# Fitting a helical minibinder to molybdenum cofactor biosynthesis protein B

How does a small protein grip a surface where oily and charged groups lie side by side? This site on bacterial molybdenum cofactor biosynthesis protein B centers on a helix that displays leucine, glycine, alanine and methionine among lysine, glutamate and glutamines. Covering nonpolar atoms is generally favorable, but taking water away from polar ones has a cost unless they find new partners.

The target sequence: MARSIGCAVMVVGDERQAQSGQLLVRLLEEAGHNITQDRTIKPDGLQIKGELAMLTQSQSSQAIFFTGRTGNALRDPIGDAVRQQLDRRLDGFGDLLRSLLYQEQGSRAMLAQGVAGSIKRKLVFCLPGDLNTIEIAMGKLVLPELEYLLNQLTPRA

The starting binder, with 63 residues and two helices: DSDFLEAVRSVGDREVIRFFLDLIREFAEQLERAERSGDPEDAEEAEETLRRLREFLRSLQAQ

Predicted structure:
């Protein structure tokens, strides 16, 4: 039985990044998950820290997603801000994402950034705003494993 | 040994409250800068974030 997971979606930027958020929300809902928040926030490290602090204390959201105007491997202040708040990093997420994008984009995939990890018992993902990349990251990596990864955060009795 | 467990839980709550108080201070400074620079969108976002942070802090203290 598939579990419905509460997901918060934070679109970094403004209305120009709305399609990234809309795609992410659609993919999560099609997979049976609930959207607990859908907010657009400015591309600012303090704003990200504040949103994560509040989401970490919320009991309705188990997975937190950032997308939109996030940057790339050479300059990614938003990904850096998210990464700085993580308790544990899931570095394999970025590695696999770049491997998948290499099949379509070749060496350009070196610039692709994906940040994933956990804060307490919540998962956090920071995805590039490119729609194709969101499709690949969500379809090939996140959605197939979301429930399993969350279960890894729960202490075994 | 319930007094000991309550004291341990209370310390953890104080660290979370301190973290939120520090955030509130940082956002208040951001709001002040946005008002001086005449950036109404930044000011509105900072004000809303402050309201939400204060509500969270209040809810943490109310139990």
């Amino acid at each position: 039985m598939a579990r419905s997971i509460g997901c918060a979606v934070m679109v970094v930027g403004d209305e120009r990044q709305a399609q990234s958020g809309q795609l992410l929300v659609r993919l999560l809902e099609e997979a049976g998950h609930n959207i607990t928040q859908d907010r657009t926030i400015k591309p600012d490290g303090l704003q990200i820290k504040g949103e994560l602090a509040m989401l970490t204390q919320s009991q309705s959201s188990q997975a937190i997603f950032f997308t939109g105007r996030t940057g790339n491997a050479l300059r990614d202040p938003i990904g850096d801000a998210v990464r700085q708040q993580l308790d544990r990093r899931l570095d394999g997420f970025g590695d696999l994402l770049r491997s998948l994008l290499y099949q379509e984009q070749g060496s350009r995939a070196m610039l692709a950034q994906g940040v994933a990890g956990s804060i307490k018992r919540k998962l956090v993902f920071c995805l590039p705003g490119d729609l194709n990349t969101i499709e690949i990251a969500m379809g090939k990596l996140v959605l197939p494993e979301l429930e399993y990864l969350l279960n890894q955060l729960t202490p075994r009795a | 040994d319930s007094d000991f467990l309550e004291a341990v839980r209370s310390v953890g709550d104080r660290e979370v409250i301190r973290f939120f108080l520090d955030l509130i201070r940082e956002f208040a400074e951001q709001l002040e800068r946005a008002e001086r620079s005449g950036d109404p969108e930044d000011a509105e976002e900072a004000e809303e974030t402050l309201r939400r942070l204060r509500e969270f802090l209040r809810s943490l203290q109310a139990q």

All structures and binding effects described here are computed, and none has been measured. Each round makes one or more changes to the parent sequence, meaning the best design so far. Target residues are always marked as such, and all others belong to the binder.

## Along the first helix

What does G12E do, at a first-helix position where glycine has no lasting contact with the target? Predicted binding is improved, and the change enters the parent sequence. E12 makes no lasting contact either, so the interface does not explain the gain. Glutamate favors a helix more than glycine does and may steady the binder's fold.

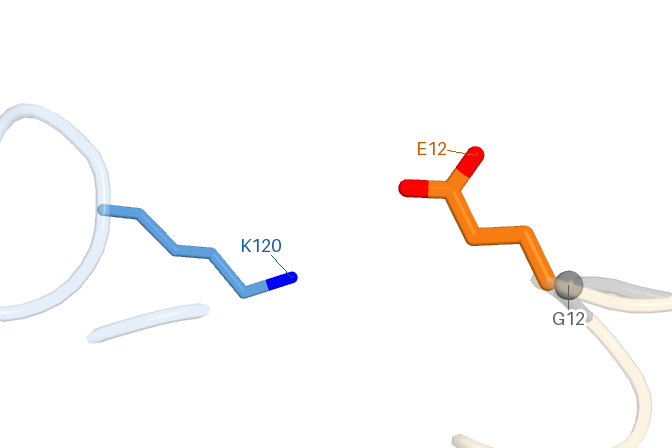
G12E is shown with target K120, with the old residue in gray, the new one in orange and the target in blue. Dashes in these pictures mark polar contacts in a single prediction; a bond that most other predictions lack is treated as absent in the text.

What happens with F19L, which replaces a first-helix ring lying against target K49 and A53? The variant ranks far lower and is set aside. The model finds no reliable placement for it. Leucine is still nonpolar, but it probably cannot cover the alanine and the lysine's carbon chain as a broad ring can.

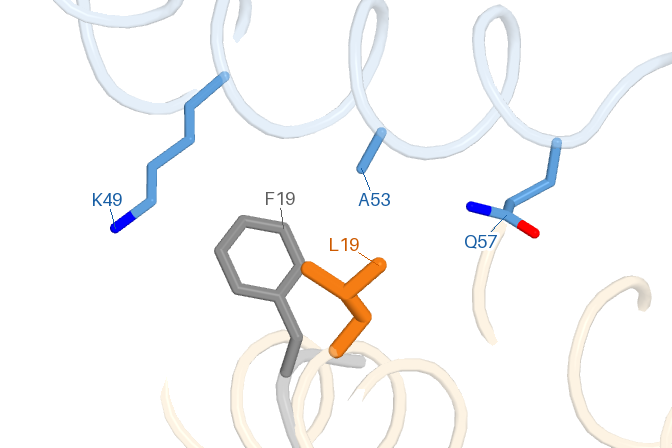
F19L is overlaid on the parent pose beside target K49, A53 and Q57.

## The middle of the interface

How does L23F/F27Y/E45L/E48R fare? In the first helix, L23 rests on target K49 and G50, and F27 on target L46 and Q47. In the second, E45 lies against target K42 and hydrogen-bonds to its backbone, while E48 forms a salt bridge with target R39.

This is a much poorer predicted binder, with no dependable pose, and it is dropped. Larger side chains may crowd the target helix, and R48 could repel target R39, but the four effects cannot be separated.

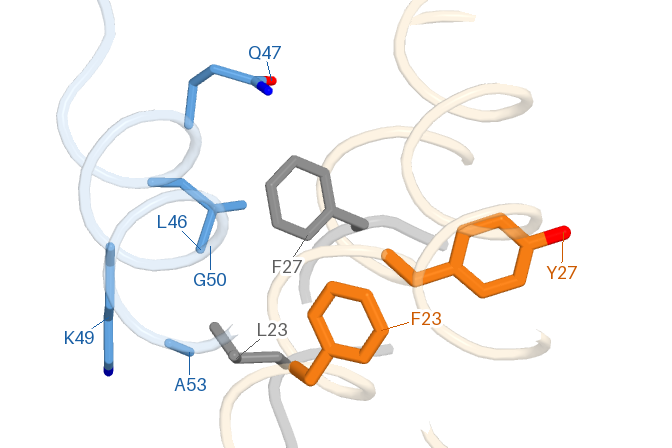
L23F and F27Y are overlaid on the parent pose near target L46, Q47, K49 and G50.

And F20L/L23M/F27M/Q30G? Besides L23 and F27 on the target helix, this alters F20, which covers target A53, M54 and Q57, and Q30, which touches target L46 and hydrogen-bonds to target K42 and D44. Predicted binding is greatly reduced, so the parent sequence stays. No clear binding arrangement emerges. Trading two rings for aliphatic chains may blur the fit, and glycine may loosen the first helix.

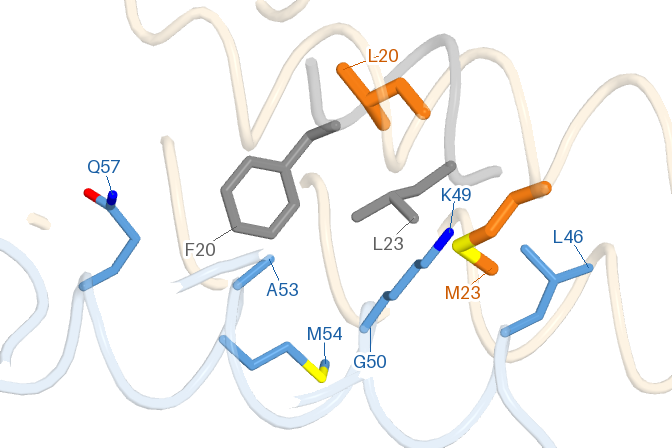
L23M and F20L are shown with target K49, G50, A53, M54 and Q57.

What does L23Q do alone, where leucine meets target K49 and G50? By the model, the variant is far less likely to bind, and it is discarded. Its position on the target is uncertain. Glycine has no side chain and leaves a shallow hollow on a helix, where a glutamine amide would probably shed water without finding hydrogen-bond partners.

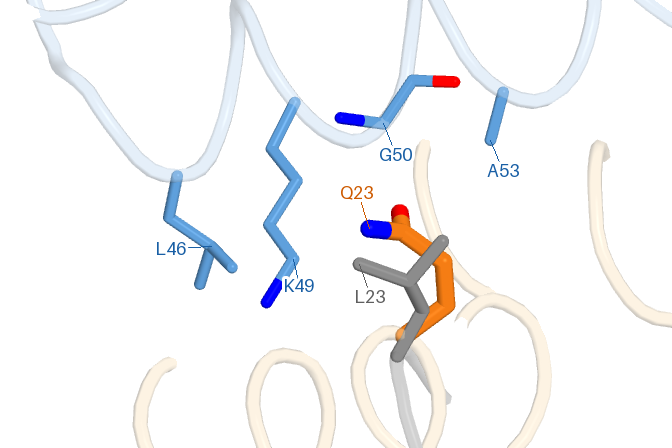
L23Q is overlaid on the parent pose beside target L46, K49, G50 and A53.

On the second helix, what follows from L53K, at a leucine that leans on target M54? The change is predicted to destabilize the complex severely and is not kept. The model cannot settle on a pose. A likely cause is the charge introduced into a nonpolar contact, which may also disturb packing between the binder's helices.

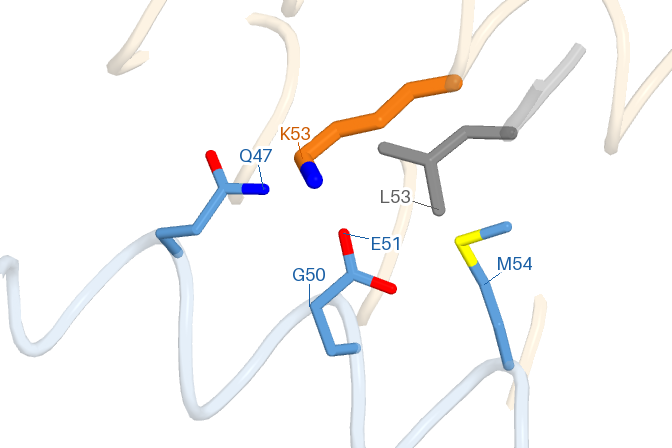
L53K is shown with target Q47, G50, E51 and M54.

Back at the ring over target K49 and A53, how does F19V compare? It ranks far below the parent sequence, which stands. Again there is no trustworthy pose. Since leucine and valine both fall short, nonpolar character alone seems insufficient here, and the ring's reach or flatness probably matters.

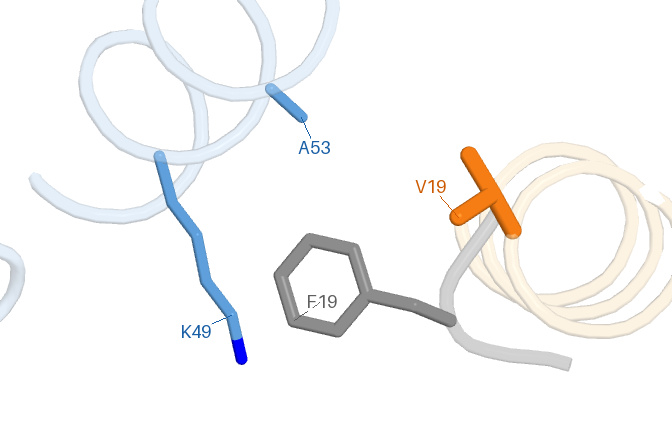
F19V is overlaid on the parent pose next to target K49 and A53.

## The rim and its neighbors

What is the effect of F56T, late in the second helix, where phenylalanine contacts target M54 and Q57? The result is a better predicted binder and becomes the parent sequence. T56 keeps only the contact with target Q57. The lost contact does not itself explain a gain, but the ring may have been too bulky for this partly polar edge.

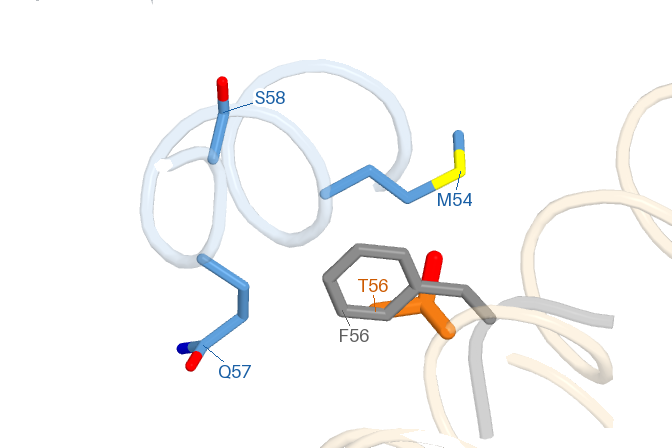
F56T is shown with target M54, Q57 and S58.

What about E26D, which shortens a first-helix side chain that touches target L46 and pairs with the charge of target K49? Predicted binding is essentially unchanged, and E26 stays. D26 still reaches target L46 but loses the salt bridge. That pairing seems to contribute little, as is common when water competes for both charges.

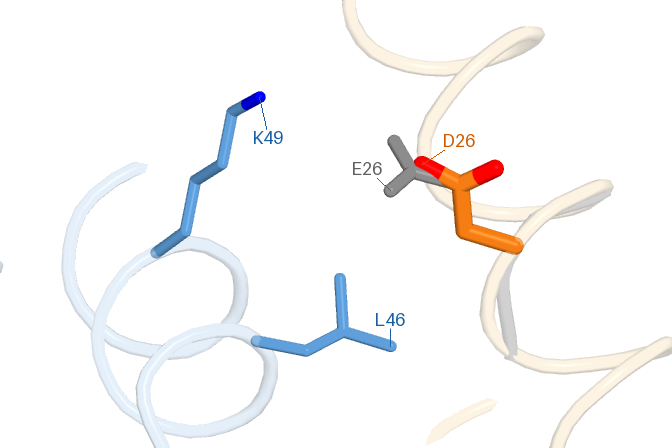
E26D is shown with target L46 and K49.

How does the complex respond to L23I/E26Q/F27M/T56S? Beforehand, L23 meets target K49 and G50, E26 meets target L46 and K49, F27 spans target L46, Q47 and G50, and T56 touches target Q57.

Predicted binding is reduced, and the set is not adopted. I23 keeps leucine's partners, but Q26 and M27 touch only target L46, and S56 just grazes target M54 and Q57. Elsewhere, L53 gains target G50 while F19 loses target K49. Thinner packing overall may be responsible, though no single change can be blamed.

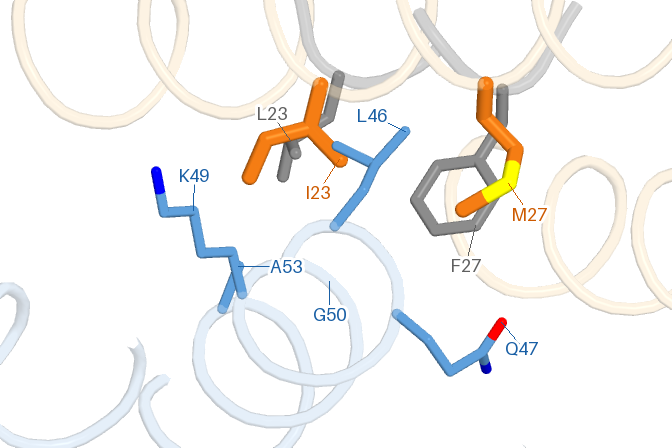
L23I and F27M are shown with target L46, Q47, K49 and G50.

Where does T56I rank, replacing the threonine beside target Q57? It comes out about level, so threonine remains. I56 touches both target M54 and Q57, while L60 loses its contact with target Q57. Threonine's hydroxyl therefore seems unnecessary, and the compact, branched shape common to both residues may be what suits this spot.

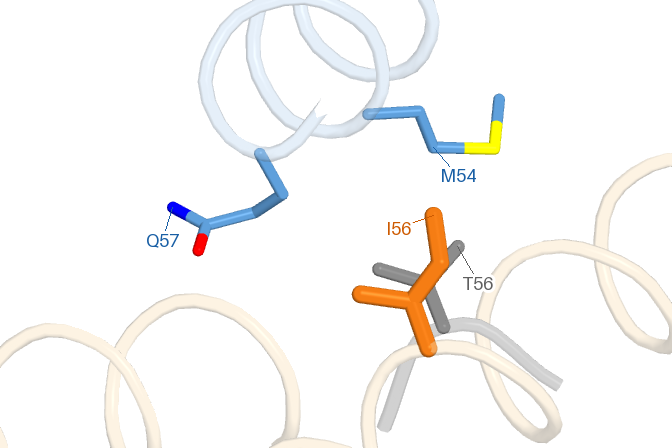
T56I is shown with target M54 and Q57.

## The face formed by both helices

What comes of F19G/L23T/R52E/L53V? F19, L23 and L53 together cover target K49, G50, A53 and M54. R52 forms a salt bridge with target E51 and lies against target M54 and R39, close to the latter's like charge.

The variant is far less likely to bind, by the model, and is left behind. It has no well-defined pose. Three smaller side chains probably strip away nonpolar cover, and E52 could repel target E51 even if it attracts target R39.

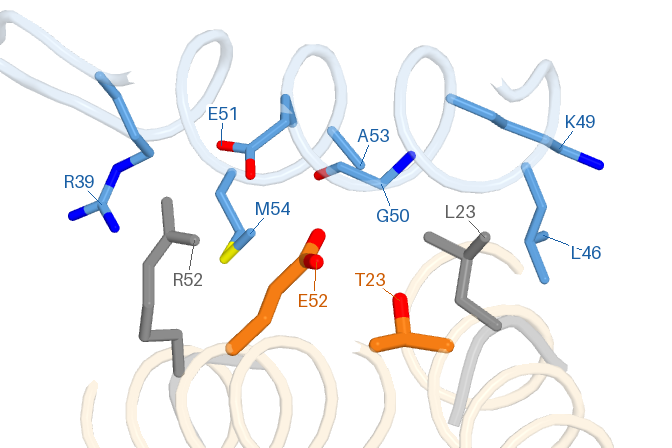
R52E and L23T are overlaid on the parent pose near target R39, K49, G50, E51 and M54.

What of F19Y/F20L/Q30H/L53I? In the parent sequence, the two rings cover target K49, A53, M54 and Q57, Q30 hydrogen-bonds to target K42, and L53 touches target M54. Predicted binding is sharply reduced, and none of the changes is kept. The model cannot place this binder reliably. The swaps are chemically mild, which suggests that exact shape matters at one or more of these positions.

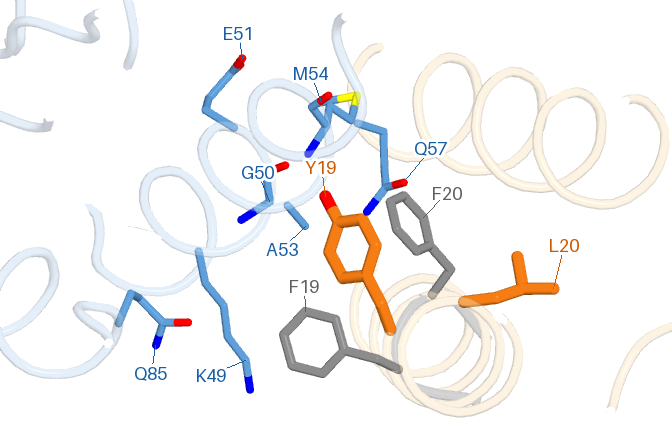
F19Y and F20L are overlaid on the parent pose near target K49, A53, M54 and Q57.

How does F19A/L23A/F27L/R52M turn out? The first three positions line the target helix from its L46 to its A53, and R52 contacts target R39, E51 and M54. The design ranks much lower and is rejected. With no credible pose to inspect, lost packing is the plausible cause, perhaps compounded by removal of the salt bridge to target E51.

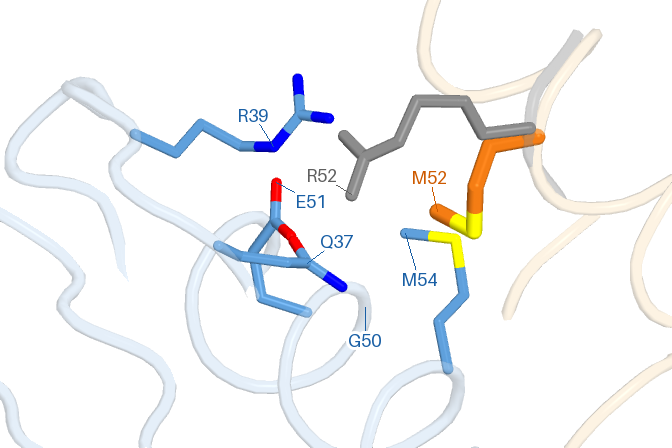
R52M is overlaid on the parent pose among target Q37, R39, E51 and M54.

## Outer positions and polar contacts

What does E35Q do, removing a first-helix charge that has no regular partner on the target? Predicted binding is about the same, and the parent sequence is retained. Q35 also stays clear of the target, which probably explains why the charge makes so little difference.

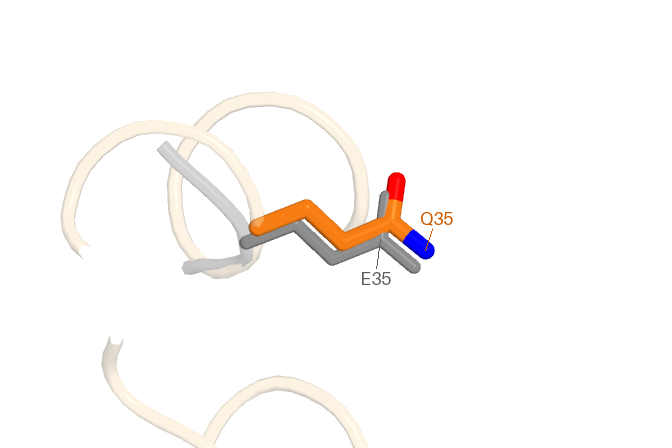
E35Q is shown with no target residue near enough to draw.

And D1G/F4P/V11E/E45N? The first three positions, toward the binder's N-terminus, make no persistent target contact, while E45 rests on target K42 and hydrogen-bonds to its backbone.

The combination is predicted to stabilize the complex, and all four changes pass into the parent sequence. N45 hydrogen-bonds to target Q47, and the binder's D42 gains a salt bridge with target K42. Meanwhile, Q30 loses its hydrogen bond to that lysine, and F27 loses contact with target G50. G1, P4 and E11 remain without steady partners. The rearranged polar network may account for the gain, but effects on the binder's own fold could also contribute.

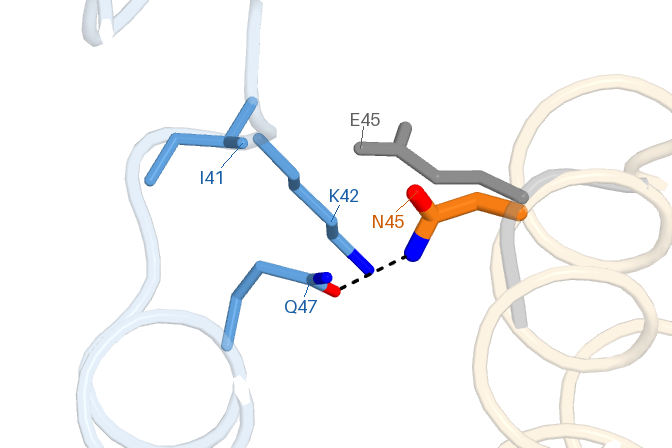
E45N is shown with target I41, K42 and Q47.

What happens when E26G removes the side chain that meets target L46 and forms a salt bridge with target K49? The ranking hardly moves, and E26 is kept. G26 only brushes target L46, but Q30 now lies against that leucine and hydrogen-bonds to target D44. These contacts may compensate, and as with E26D, the salt bridge appears dispensable.

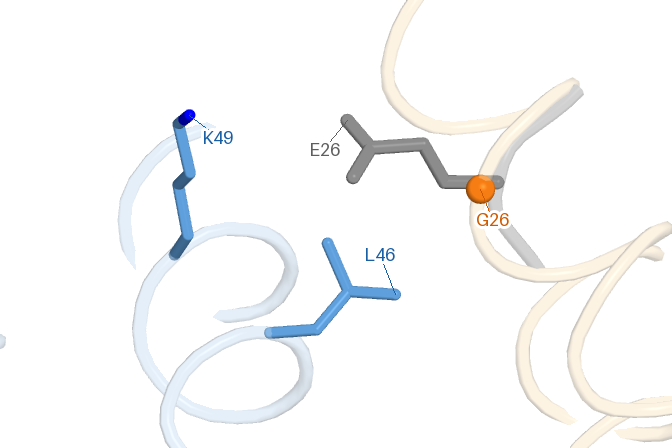
E26G is shown with target L46 and K49.

## The whole interface

The best design carries D1G/F4P/V11E/G12E/E45N/F56T. It is a far better predicted binder than the starting design, and its interface is modelled with confidence.

Its sequence: GSDPLEAVRSEEDREVIRFFLDLIREFAEQLERAERSGDPEDAENAEETLRRLRETLRSLQAQ

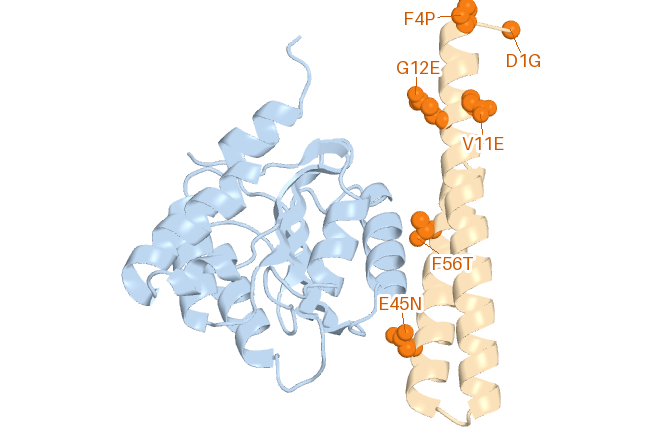
The final complex is shown with the target in pale blue, the binder in pale orange and side chains that differ from the start as orange spheres.

The predictions favor a closely fitted nonpolar face over the target helix. The clearest evidence supports phenylalanine at 19 against target K49 and A53, a nonpolar residue such as leucine at 23 over target G50, and leucine at 53 against target M54. F20, F27 and R52 also look worth keeping, although they were changed only in combinations.

At the rim, the predictions favor threonine or isoleucine over phenylalanine at 56, and they tolerate aspartate or glycine at 26. The best design also pairs D42 with target K42, N45 and T49 with target Q47, and R52 with target E51, though none of these bonds was tested alone. By the model, the things to avoid are replacing the ring at 19 with a smaller side chain, putting polar or charged groups at 23 or 53, and reshaping several central residues at once.